# Editing a minibinder against a bacterial DUF3088 family protein

The starting design is a helical minibinder of 72 residues that sits mostly on the loops of its target, a bacterial DUF3088 family protein.

Target: MAKDILFTLAAGFTRDLQGPLYCPECAITEGLLHYHPELRERLDVRTIDFKRPRPEIVALLGETNQDCPCLIVAEPAKADGLPVSTFEDKTFINDHKAIIEYLARNYGTSRPAHD

Starting design: QISPEELQYYKAAYYYLRSQADYAALIAAPGAYGAYYRRQYRRYRYLRRRYGERELRRRIREYVRRGLLKLY

The two are predicted to dock like this:
């Protein structure tokens, strides 16, 4: 059975000669993995480097769709009503709020206390 | 209306404008890595010529605010 794939950026990167940095949007999804540790076995979680190009994402979604966090949906029907994007035969979500809702809907994870 | 391809141009411009000091080394890199960054620089330059830097920065701010331009 194909798993949903979650791409997240490794913390501790340098940008604009400043570091160590982390991706705030990725940190939200990492927080869910921390609060719901069973997710790591149910998702294909791929932690990748900040620097572009990001070869694992490019191979799946092309050069224009490298933003993180990014969720590639194995079963598109499970993302019905959410803002999704497509590339070739792949359906993906690159909006962190939509990723959080997708995970709550399909994996039973908690939702943010506020907007 | 803005396409994913057009958003790629604004993303290239955003990263260039934030990190110009880093770009000289990235552009000079060999192979596919350097080729990628040379493409991003050309995308920035295209938008800068078309709109000028002040208008380009305004457009970038608007697209970030609206959630259309992803930063990571």

The binder's first helix sets Q8, K11 and R18 against target T64, D67 and R15, respectively. Its third helix lays tyrosines over target R52 and P53 and pairs two arginines with target E63. Its last residue, Y72, nestles among target F13, C23 and P24.

All structures and binding effects here are computed, not observed. Each round edits the incumbent, the best design so far.

## The end of the first helix and the face of the third

Problem: Binder R18 lies against the similarly charged target R15. Say we engineer R18Q into the binder. Gain, loss, or no real change?

Solution: A predicted gain, and R18Q is kept. Glutamine only grazes target R15 and D16, while the backbone of binder Q20 and A21 gains hydrogen bonds to that aspartate. Removing the repulsion probably lets this segment settle.

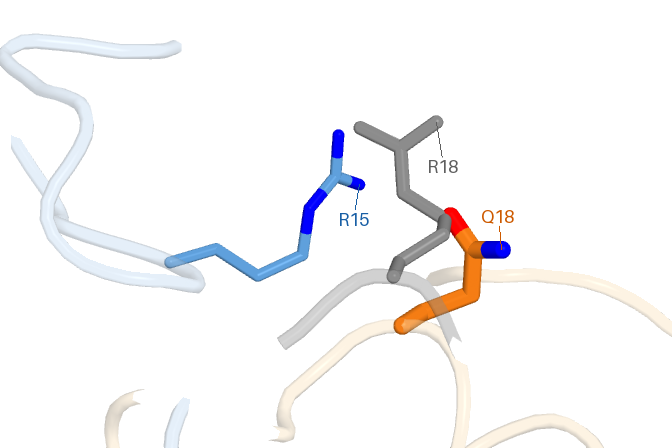
R18Q beside target R15, with the old side chain gray, the new one orange and the target blue. In every panel, a dashed line is a polar contact in that particular model; only those that persist from model to model count as bonds in the text.

Problem: Binder Y37 rests on target R52 and hydrogen-bonds to its backbone, while binder R43 now just brushes target E63. Does Y37E+R43Y favour binding or disfavour it?

Solution: It strongly disfavours predicted binding, and the incumbent stays. No reliable pose emerges. Losing the tyrosine's hold is a plausible cause, though neither edit is isolated.

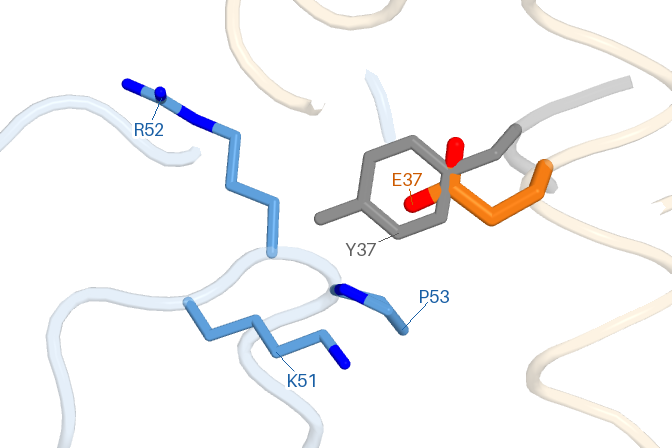
Y37E near target K51, R52 and P53.

## Around the turn into the second helix

Problem: The backbone of binder Q20 hydrogen-bonds to target D16. In which direction does Q20P push binding?

Solution: Upward in the model, so Q20P is carried forward. The proline and binder S19 both lean on target D16, and binder R43 regains its salt bridge with target E63. Proline often suits the start of a helix and may steady this turn.

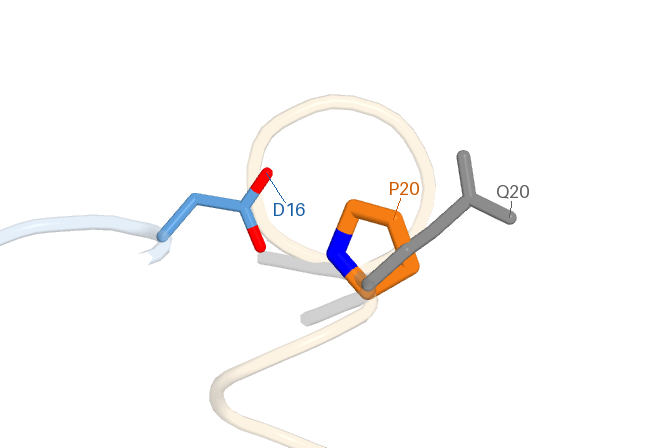
Q20P beside target D16.

Problem: Binder S19 rests against target D16. Is S19N predicted to strengthen or weaken binding?

Solution: To weaken it, so the edit is dropped. Asparagine hydrogen-bonds to target R15, and binder Y36 to target Q66, but binder Y15 loses its bond to target R52. This exchange does not clearly explain the decline.

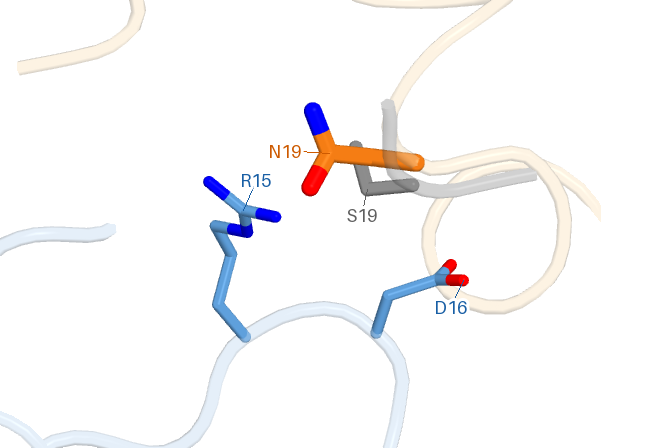
S19N with target R15 and D16.

Problem: Binder Y15 lies on target R52 and hydrogen-bonds to it and to target D67, while binder S19 touches target D16. Should I prioritize Y15R+S19N?

Solution: No, predicted binding falls steeply, with no dependable pose. The drop exceeds that of S19N alone, implicating Y15R, which may put a repelling charge beside target R52.

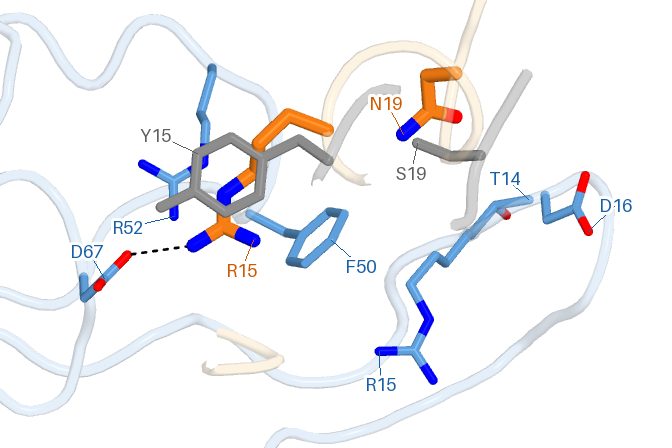
Y15R+S19N among target R15, D16, R52 and D67.

Problem: Binder S19 and K70 touch target D16 and D67, respectively. Briefly: S19F+K70A and binding?

Solution: The pair greatly impairs modelled binding and is discarded. Phenylalanine covers target R15 and D16, alanine scarcely reaches target D67, and binder Y15 lets go of target R52. Crowding at the turn, loss of the lysine, or both could be responsible.

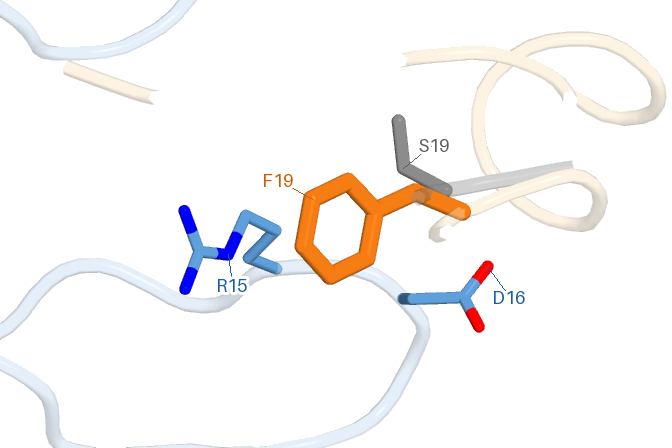
S19F beside target R15 and D16.

Problem: Binder S19 still touches target D16, whereas binder Y23 has no lasting target contact. Say we introduce S19N+Y23F. Gain, loss, or no real change?

Solution: A computed gain, and both edits join the incumbent. Binder N19 and the backbone of binder Q18 hydrogen-bond to target R15, and binder D22 meets target D16. Since S19N alone loses ground, Y23F makes the difference here. The phenylalanine has no steady target contact either, so it may act through the binder's own packing.

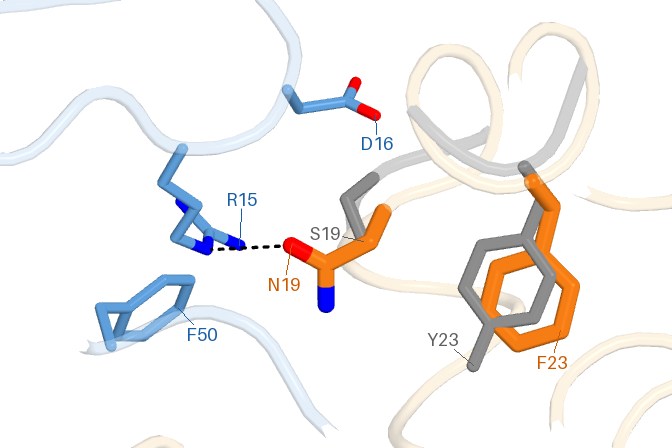
S19N+Y23F with target R15, D16 and F50.

## The tail and the helical faces

Problem: Binder Y15 lies on target R52 and bonds to its backbone, and binder L71 touches target R15. Does Y15D+L71Y favour binding or disfavour it?

Solution: It disfavours binding in the prediction and is not kept. Aspartate forms a salt bridge with target R52, and the new tyrosine hydrogen-bonds to target R15. These polar links may not repay the lost ring, but either edit could carry the cost.

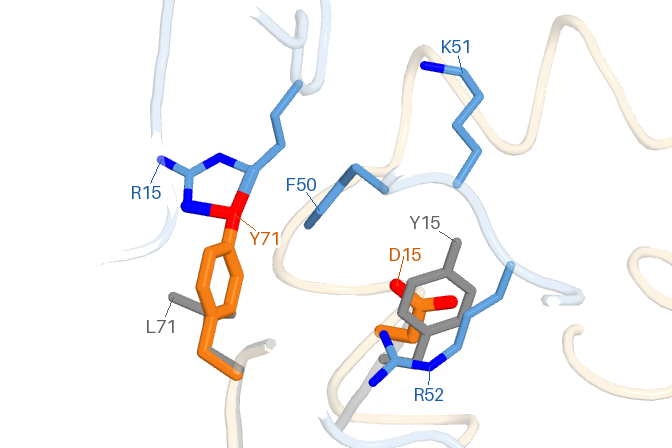
Y15D+L71Y near target R15, F50, K51 and R52.

Problem: Binder K11 bonds to the backbone of target T64. Binder Y72 sits among target L9, F13, C23, P24 and F50. Which way does K11A+Y72L push binding?

Solution: Sharply downward in the model, so the incumbent holds. Alanine makes no lasting contact, and leucine keeps target F13, C23 and F50 but misses L9 and P24. Both sites probably suffer from the smaller side chains.

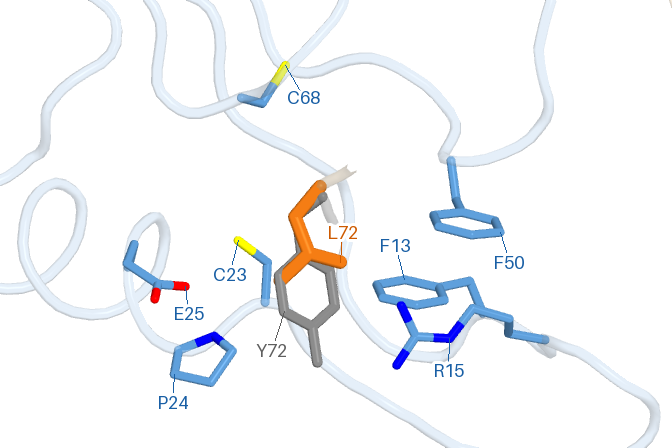
Y72L among target F13, C23, P24, F50 and C68.

Problem: Binder Q8 hydrogen-bonds to target T64. Binder Y36 bonds to target Q66 and lies across target R52, P53 and E63. Is Q8M+Y36F predicted to strengthen or weaken binding?

Solution: Neither; predicted binding stays about the same, and the incumbent remains. Both replacements preserve the packing without the hydrogen bonds, suggesting that fit matters more at these positions.

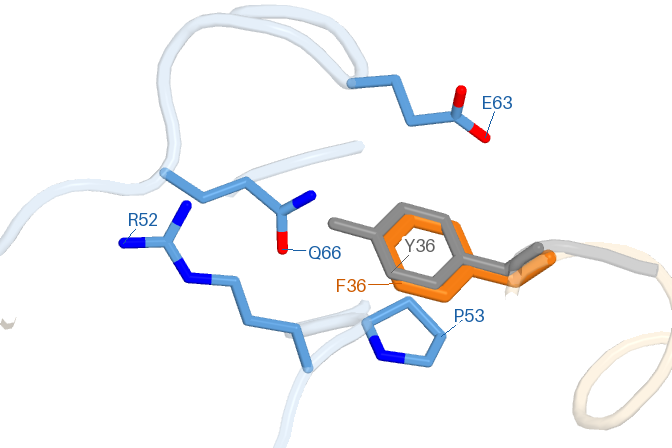
Y36F with target R52, P53, E63 and Q66.

## Contacts around target R15 and D16

Problem: Binder N19 touches and hydrogen-bonds to target R15. Should I prioritize N19K when choosing binders to make?

Solution: No, expected binding plunges, and no trustworthy pose appears. Lysine probably brings like-charge repulsion back beside target R15.

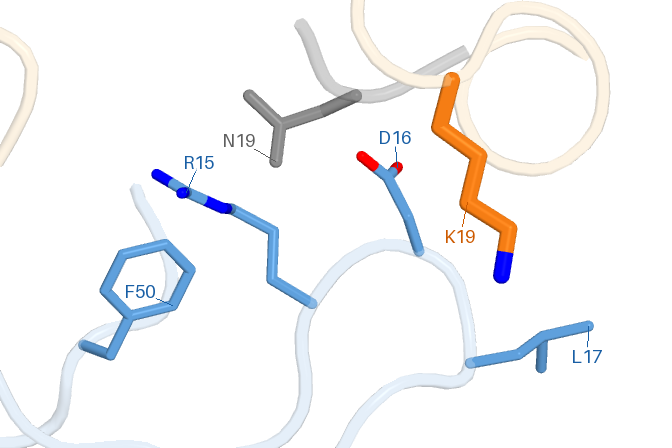
N19K near target R15, D16, L17 and F50.

Problem: Binder Q40 grazes target E63, and binder L71 leans on target R15. Briefly: Q40N+L71Y and binding?

Solution: The pair impairs predicted binding and is set aside. Asparagine loses touch, tyrosine only skims target R15, F50 and R52, and binder R43 loses its salt bridge with target E63. Both rounds containing L71Y lose ground, but neither isolates it.

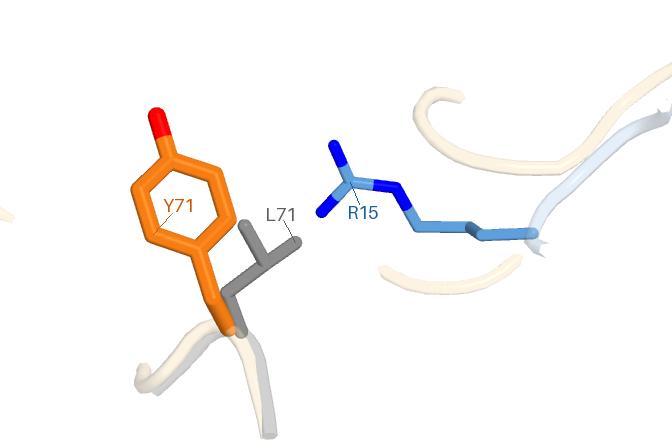
L71Y beside target R15.

Problem: Binder A21 touches target D16 and L17 and bonds to the former through its backbone. Binder L71 rests on target R15. Say we build A21G+L71P. Gain, loss, or no real change?

Solution: No real change is predicted, so neither edit is kept. Glycine retains the backbone bond, and proline brushes target R15 and E25. A new salt bridge from binder K70 to target D95 may offset the lost packing.

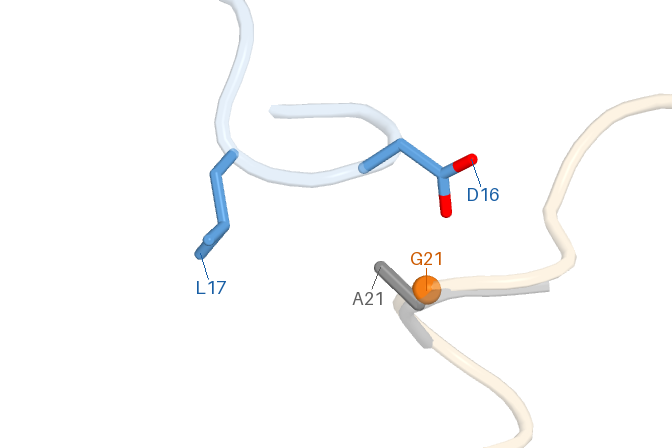
A21G with target D16 and L17.

Problem: Binder P20 and D22 both lie against target D16, with D22 hydrogen-bonding to it despite their like charges. Does P20N+D22Y favour binding or disfavour it?

Solution: It heavily disfavours computed binding and is rejected. Asparagine hardly reaches target D16, tyrosine finds no stable contact, and the first helix loosens from target T64. The original pair probably shapes the helix's start to fit this target loop.

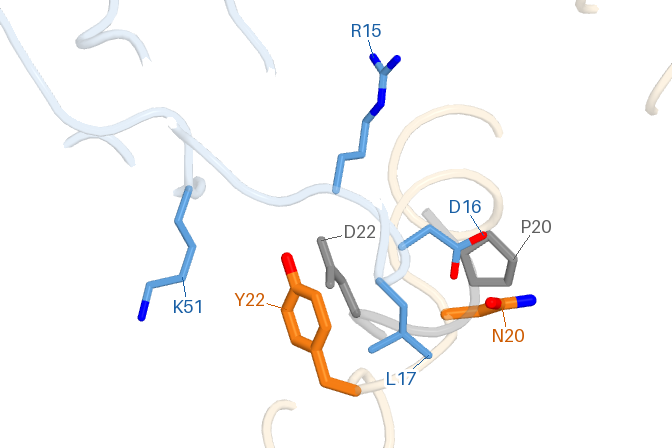
P20N+D22Y near target R15, D16, L17 and K51.

## The target's charged patches

Problem: The backbone of binder Q18 bonds to target R15, and binder K70 touches target D67 and N94. In which direction does Q18W+K70E push binding?

Solution: Far downward by prediction, leaving the incumbent in place. Without a credible pose the cause is uncertain: glutamate may repel target D67 and D95, and tryptophan may crowd the turn.

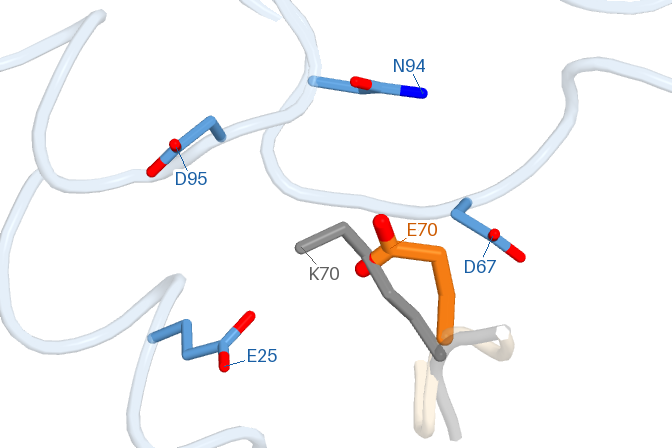
K70E among target E25, D67, N94 and D95.

Problem: Binder Y37 lies along target R52 and hydrogen-bonds to its backbone. Is Y37D predicted to strengthen or weaken binding?

Solution: To weaken it greatly, so it is dropped. Aspartate forms a salt bridge with target K51 but gives up target R52, and first-helix contacts with target T64 and R15 fade. As the round containing Y37E also suggests, an acid seems unable to replace the ring's reach and packing.

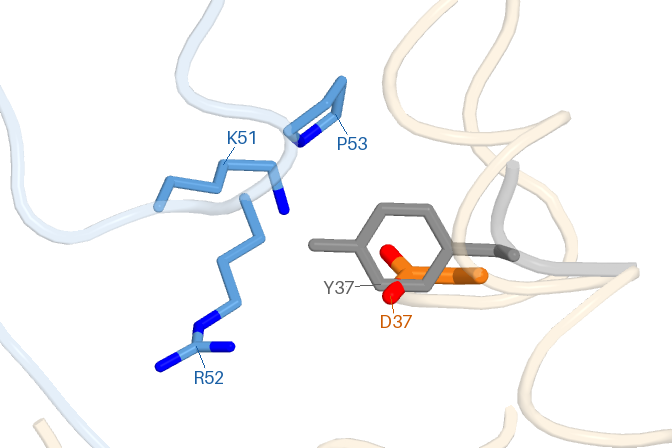
Y37D beside target K51, R52 and P53.

Problem: Binder A21 touches target D16 and L17, and binder L71 touches target R15. Should I prioritize A21R+L71R?

Solution: Yes, predicted binding rises, and both edits are kept. Binder R21 preserves alanine's contacts and adds a salt bridge with target D16 and a hydrogen bond to its backbone. Binder R71 has no steady partner, but neighbouring K70 pairs with target D95. Better charge matching is a likely reason, though the credit cannot be divided.

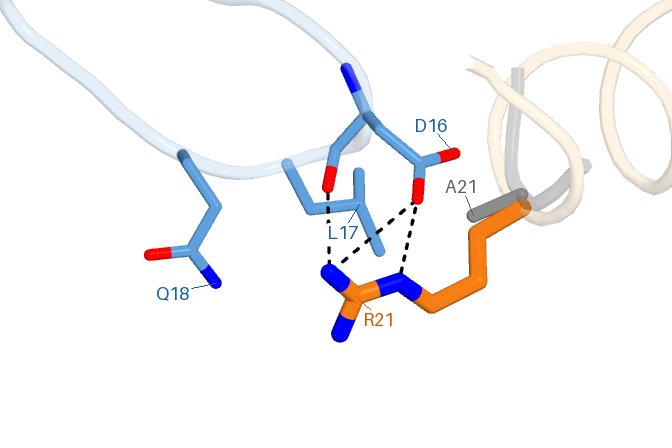
A21R with target D16, L17 and Q18.

## The whole interface

The best design carries R18Q+S19N+Q20P+A21R+Y23F+L71R. It is predicted to bind far better than the start, with a confidently modelled interface.

Final design: QISPEELQYYKAAYYYLQNPRDFAALIAAPGAYGAYYRRQYRRYRYLRRRYGERELRRRIREYVRRGLLKRY

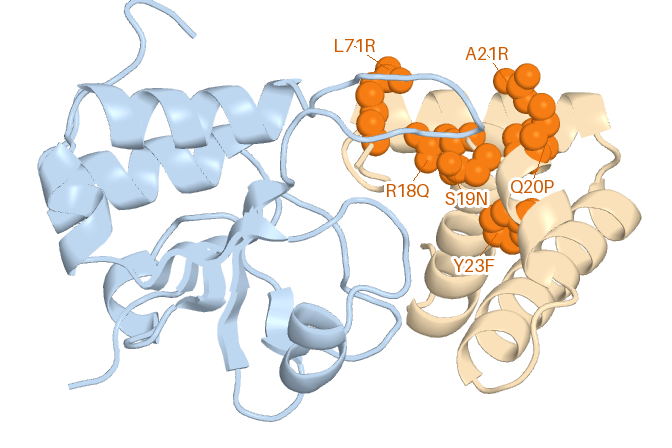
The final complex, with the target pale blue, the binder pale orange and side chains that differ from the start as orange spheres.

At target R15 and D16, the predictions favour neutral glutamine at binder position 18, then proline, arginine and aspartate at 20 to 22, where backbone hydrogen bonds help hold the target loop. Binder N19 is favoured only together with F23.

Over target R52 and P53, they favour keeping aromatic rings at binder positions 15, 36 and 37. The evidence is clearest for Y37, while the hydroxyl of Y36 appears dispensable. The favoured design also keeps binder Y72 against target F13, C23 and P24, and matches target acids with positive side chains: K11 to D67, R39 and R43 to E63, and K70 to D95. Support for these comes from contacts and paired edits only.

The predictions argue against positive charge at binder positions 18 and 19 and acids at 37. Less certainly, they discourage charged replacements at 15, bulky rings at 18, 19, 22 or 71, and smaller side chains at 11, 70 or 72. In these models, a new salt bridge looks most useful when the existing packing survives.